# Tuning a minibinder against an ACT domain protein

The target is an ACT domain-containing protein from Pseudomonadota. The binder is a helical minibinder of 81 residues.

Target sequence: MPKDFVVTFVARDRPGLVDLMSEVVTAHGGNWLESRMARLAEKFAGIVRVQAPDDKAEAMADALANLSDHGFRVTVEEARTEETAEAGKVLNLEILGPDQPGIVHEISHCLAEHKVSVEELETSLEDAPFAGGKLFRAALTLHLPAGLSEDSLADALEEIGSAVMVDVTFGTPN

Starting binder sequence: MSKEYEKKLRRRASRLNFRILKIVLGYPGKEEVKEIEKKIEELKEIVKELEKDGSKKTLRESRERLAFVEEMLPELKELNA

The site on the target spans several strands, a helix and neighbouring loops. The strands present L96, P98 and L135, with the charged E94, E126, R137 and D167 around them. One loop carries A128, P129, F130 and A131, another carries M165 and V166, and the helix displays the acidic D151, D155, E158 and E159. The starting binder met this surface with its first and third helices.

All structures and binding changes described here were computed, and none was measured in the lab. Each trial was built on and compared with the best design so far, called the template.

## Trial 1: Y27W

Y27W improved predicted target engagement over the starting design. In the binder loop after helix 1, Y27 had made no steady contact with the target. Tryptophan packed against the target's A128 and P129, and the binder's V24 also picked up P129. The larger ring probably reached a nonpolar surface that tyrosine could not hold. Y27W was carried into the template.

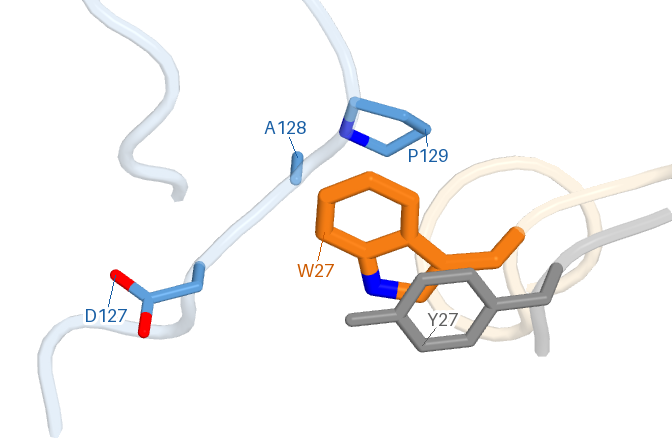
Y27W beside the target's D127, A128 and P129, with the old side chain in gray, the new one in orange and target residues in blue. Throughout, dashed lines are the polar contacts of just the one model drawn; the text counts only contacts that most of the models share.

## Trial 2: L21I

Computed binding was much weaker with L21I. The binder's L21, in helix 1, had rested on the target's L96, L135 and M165. Isoleucine kept L96 and M165 but lost L135, and the binder's S14 and F18 lost their contacts with the target's V166. Isoleucine is as large as leucine but branches closer to the backbone, so the likely problem was shape. The change was dropped.

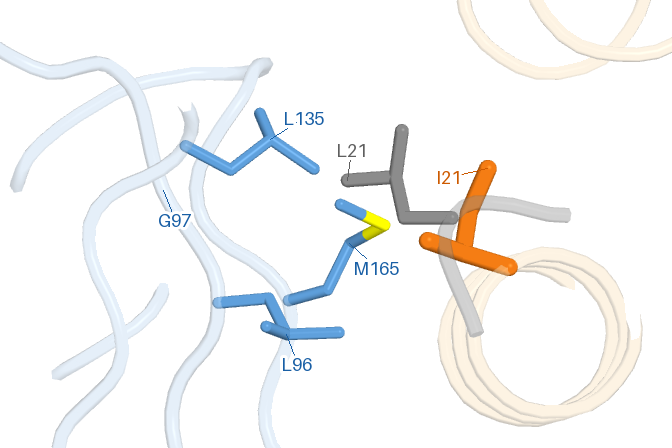
L21I with the target's L96, G97, L135 and M165.

## Trial 3: L21I and L25E

For L21I combined with L25E, the prediction was a large loss relative to the template. The binder's I21 now packed only on the target's L96. One helical turn along, L25 had covered the target's L96, E126 and L135. Glutamate gave up that packing and formed a salt bridge with the target's R137, but also sat close to the like-charged E126. Because L21I was already very costly alone, the share due to L25E is unclear. Neither change was kept.

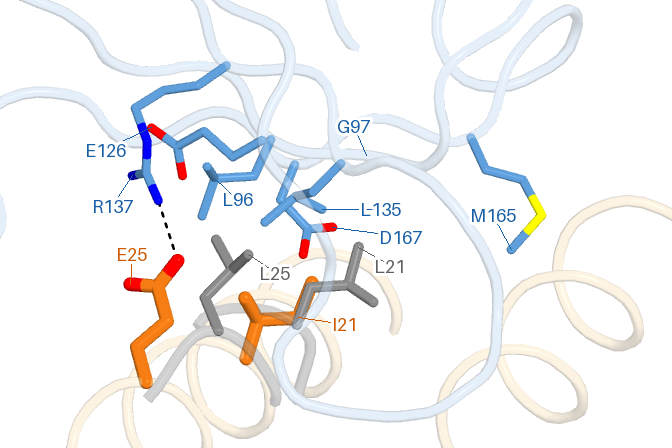
L21I and L25E among the target's L96, L135, E126, R137 and M165.

## Trial 4: L25A

L25A reduced predicted engagement with the target. Where the binder's leucine had packed on the target's L96, E126 and L135, alanine only grazed E126. A methyl group was presumably too short to cover the hydrophobic strand surface, and the template kept its leucine.

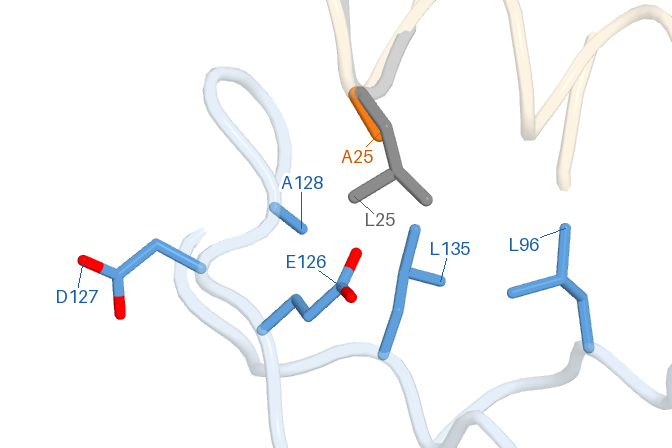
L25A near the target's L96, E126, A128 and L135.

## Trial 5: L21S

The computed result for L21S was weaker binding. Serine at binder position 21 retained the target's M165 but lost L96 and L135, as might be expected of a small polar group on a nonpolar patch. Both replacements at this position lost L135, which suggests that leucine's reach to it mattered. The contacts do not explain why serine cost less than isoleucine. L21 stayed.

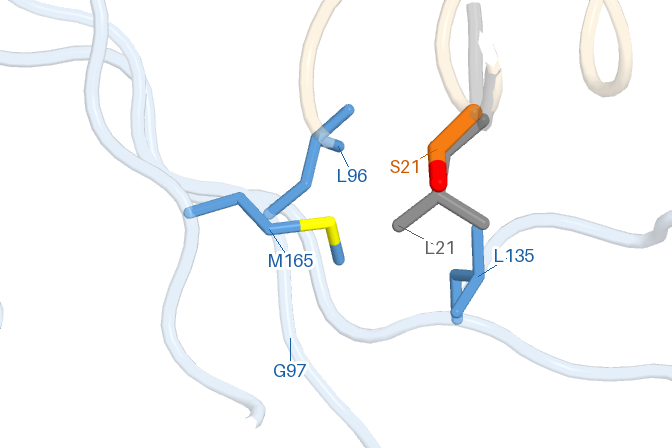
L21S facing the target's L96, G97, L135 and M165.

## Trial 6: K22L

K22L gave a gain in predicted binding over the template. The binder's K22, in helix 1, had formed a salt bridge with the target's E94 and packed on L96. Leucine kept only the L96 contact, so the design improved despite losing an ion pair. In the starting design, this lysine had also lain near the target's positive R137. A neutral, hydrophobic side chain may suit L96 better while avoiding that repulsion. K22L joined Y27W in the template.

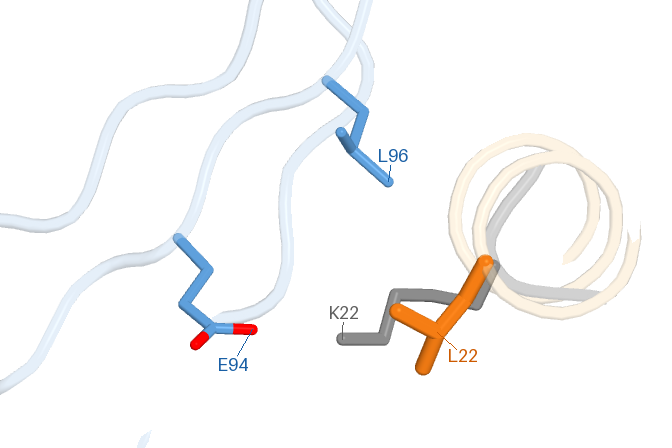
K22L next to the target's E94 and L96.

## Trial 7: S14G

Predicted engagement fell sharply with S14G. The binder's S14, in helix 1, had packed against the target's E158 and hydrogen-bonded to the backbone of V166. Glycine lost the bond and hardly reached E158, and the binder's F18 also came away from V166. Glycine has no side chain and tends to loosen helices, and either property could have contributed. The change was discarded.

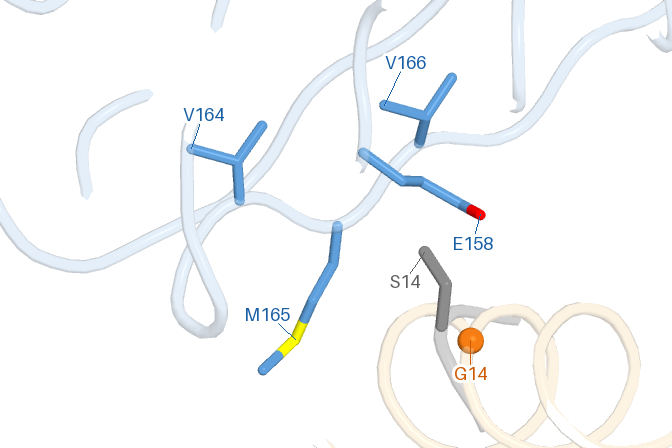
S14G with the target's E158, V164, M165 and V166.

## Trial 8: R11Y

Binding was computed to be far weaker for R11Y. From helix 1, the binder's R11 had made salt bridges with the target's D151, D155 and E158, plus a hydrogen bond to the D151 backbone. Tyrosine still packed on E158 and hydrogen-bonded to D155, but the salt bridges were gone. A neutral ring was probably a poor substitute for a flexible positive side chain in this acidic cluster. R11 was retained.

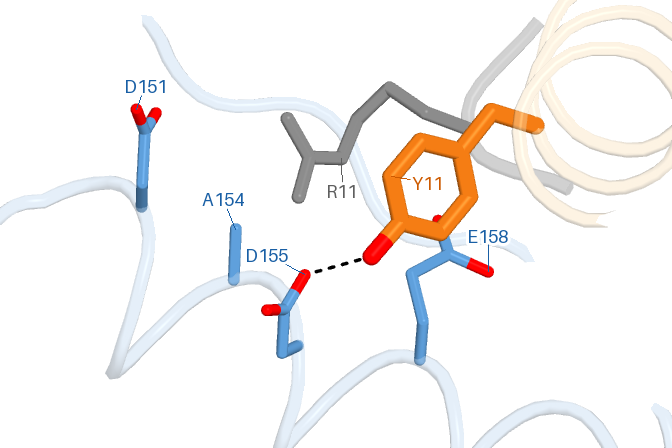
R11Y against the target's D151, A154, D155 and E158.

## Trial 9: E61F and E71K

Together, E61F and E71K yielded a predicted gain over the template. Both lie in the binder's helix 3. E61 had only brushed the target's E158, E159, G161 and S162, whereas phenylalanine packed on E158. Position 71 had no steady target contact as either residue. Elsewhere, the binder's S14 exchanged its hydrogen bond to the target's V166 for one to D167, and the binder's N17 also bonded to D167.

The new packing may have helped, as may the removal of negative charge from a binder facing an acidic site. Neither change was tested alone, so the credit cannot be divided. Both entered the template.

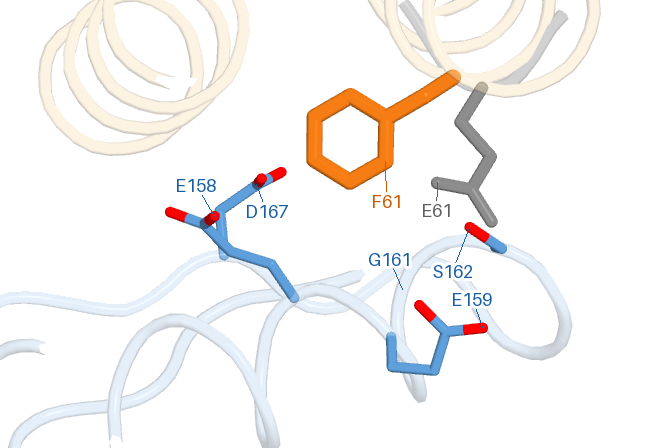
E61F near the target's E158, E159, G161, S162 and D167.

## Trial 10: E64P and F68Y

The pairing of E64P with F68Y lowered predicted engagement. In binder helix 3, proline packed on the target's M165, which E64 had only grazed. Y68 kept the contacts of F68 with the target's P98, L135 and M165, and added F130. However, the binder's K7 and R10 lost contacts with the target's D155. Proline can distort a helix, and tyrosine brings a hydroxyl into nonpolar surroundings, but this trial could not separate those effects. Both changes were dropped.

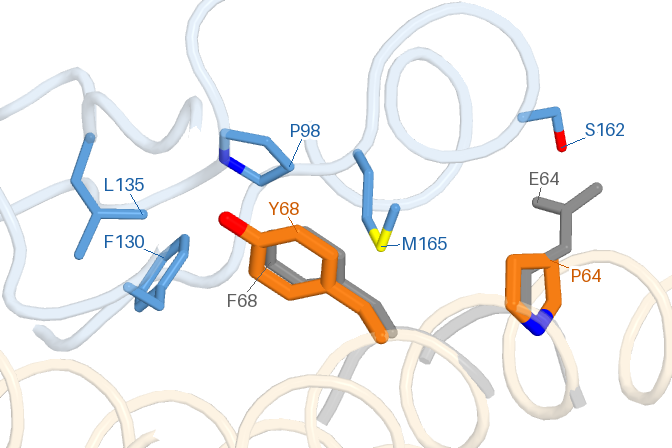
E64P and F68Y with the target's P98, F130, L135, S162 and M165.

## Trial 11: E41N and E64P

E41N with E64P was computed to bind more weakly than the template. Binder position 41, in helix 2, made no steady target contact before or after. P64 merely skimmed the target's M165, as glutamate had, and the binder's K7 and R10 again lost contacts with the target's D155. Proline in helix 3 is a plausible cause, since it was shared with the previous trial, but it was never tested alone. The template was unchanged.

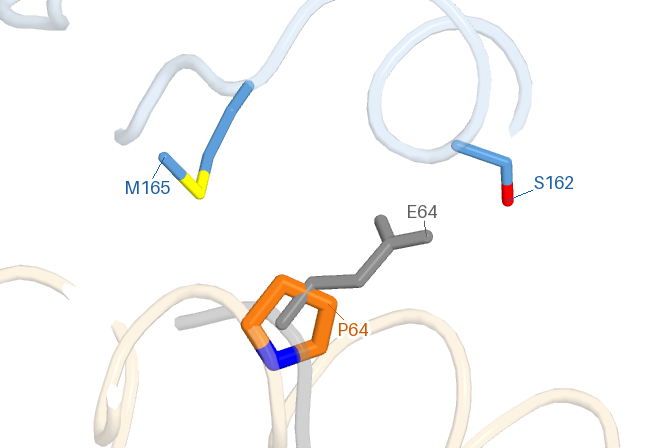
E64P beside the target's S162 and M165.

## Trial 12: R15A and E75Q

With R15A and E75Q, predicted binding was about level with the template. The binder's R15, in helix 1, had hydrogen-bonded to the backbone of the target's V168, while alanine made no steady contact. In helix 3, Q75 did what E75 had done, packing on the target's F130 and hydrogen-bonding to the A131 backbone. The R15 bond seemed dispensable, at least in this combination. The pair was not adopted.

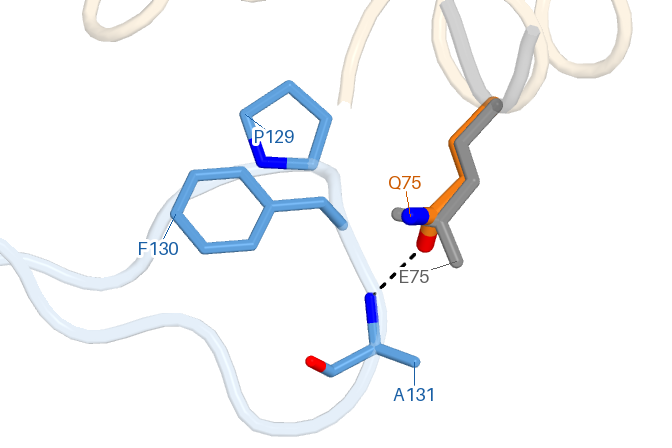
E75Q at the target's P129, F130 and A131.

## Trial 13: E75Q

E75Q alone left predicted engagement comparable to the template's. The binder's glutamine again preserved the contacts with the target's F130 and A131. Glutamine and glutamate have similar shapes and can both accept a hydrogen bond, so the charge apparently mattered little. This also suggests that no large cost of R15A was masked in the previous trial. E75 remained.

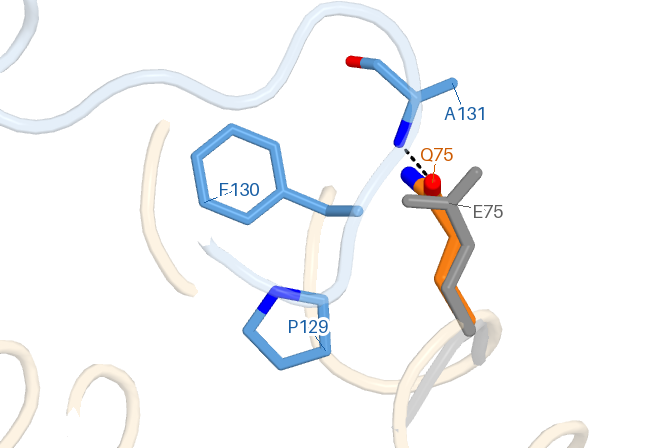
E75Q alone, with the target's P129, F130 and A131.

## Trial 14: F68Y

The computation for F68Y alone gave weaker binding. The binder's Y68 still packed on the target's P98 and M165, but traded L135 for A163, and the binder's K7 lost hold of the target's D155. Tyrosine had kept L135 in trial 10, so that lost contact is unlikely to be the whole explanation. A poor fit for the hydroxyl in this hydrophobic patch would be consistent with both trials. F68 was kept.

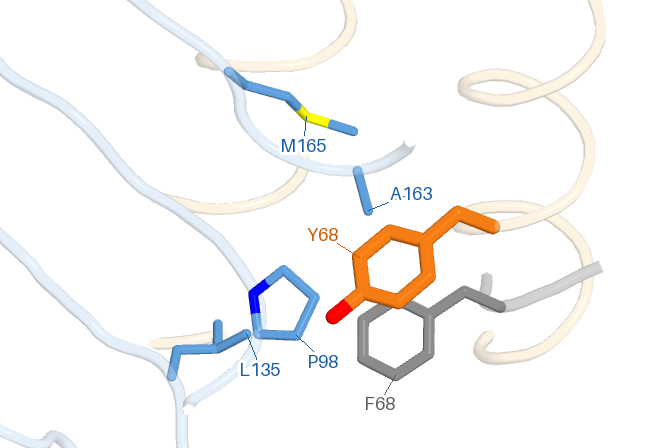
F68Y among the target's P98, L135, A163 and M165.

## Trial 15: L22E

L22E resulted in a predicted loss against the template. Glutamate at binder position 22 gave up leucine's packing on the target's L96 and placed a negative charge near the target's E94. Leucine had now outperformed side chains of both charges, probably because it covered L96 without clashing with the charged residues nearby. The change was not kept.

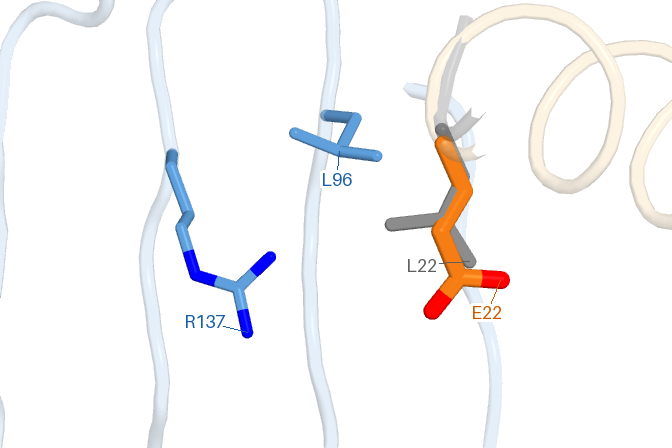
L22E near the target's L96 and R137.

## The resulting design

The best design was the template from trial 9, carrying K22L, Y27W, E61F and E71K. Its predicted binding was far better than that of the starting design, and its interface was modelled with confidence.

Final binder sequence: MSKEYEKKLRRRASRLNFRILLIVLGWPGKEEVKEIEKKIEELKEIVKELEKDGSKKTLRFSRERLAFVEKMLPELKELNA

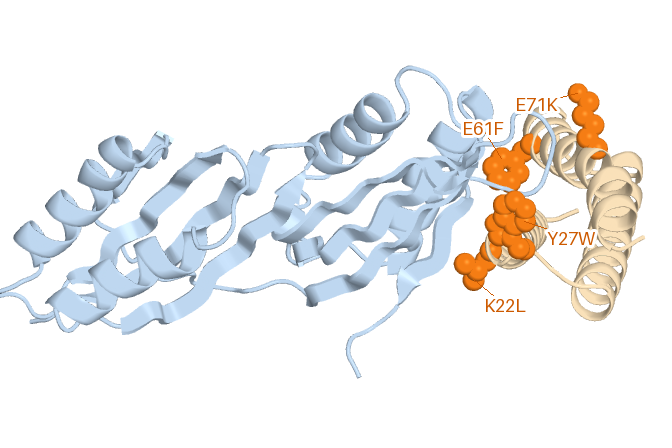
The final complex, with the target in pale blue, the binder in pale orange and side chains that differ from the start as orange spheres.

## What this target wants from a binder

The predictions favor a hydrophobic centre, with leucines at binder positions 21, 22 and 25 over the target's L96 and L135, and phenylalanine at 68 against the target's P98, L135 and M165. The binder's F18 also packed broadly on the strands, though it was never varied. At the edge, they favor tryptophan at binder position 27, against the target's A128 and P129.

Toward the target's acidic helix, they favor arginine at binder position 11, backed in the model by K7 and R10, along with a hydrogen-bonding serine at 14. F61 and K71 are supported only as a pair. Binder position 75 accepted glutamate or glutamine, and position 15 appeared to tolerate alanine.

On the binder, the predictions argue against isoleucine or serine at 21, charge at 22, alanine at 25, tyrosine at 11 or 68, glycine at 14 and, less certainly, proline at 64.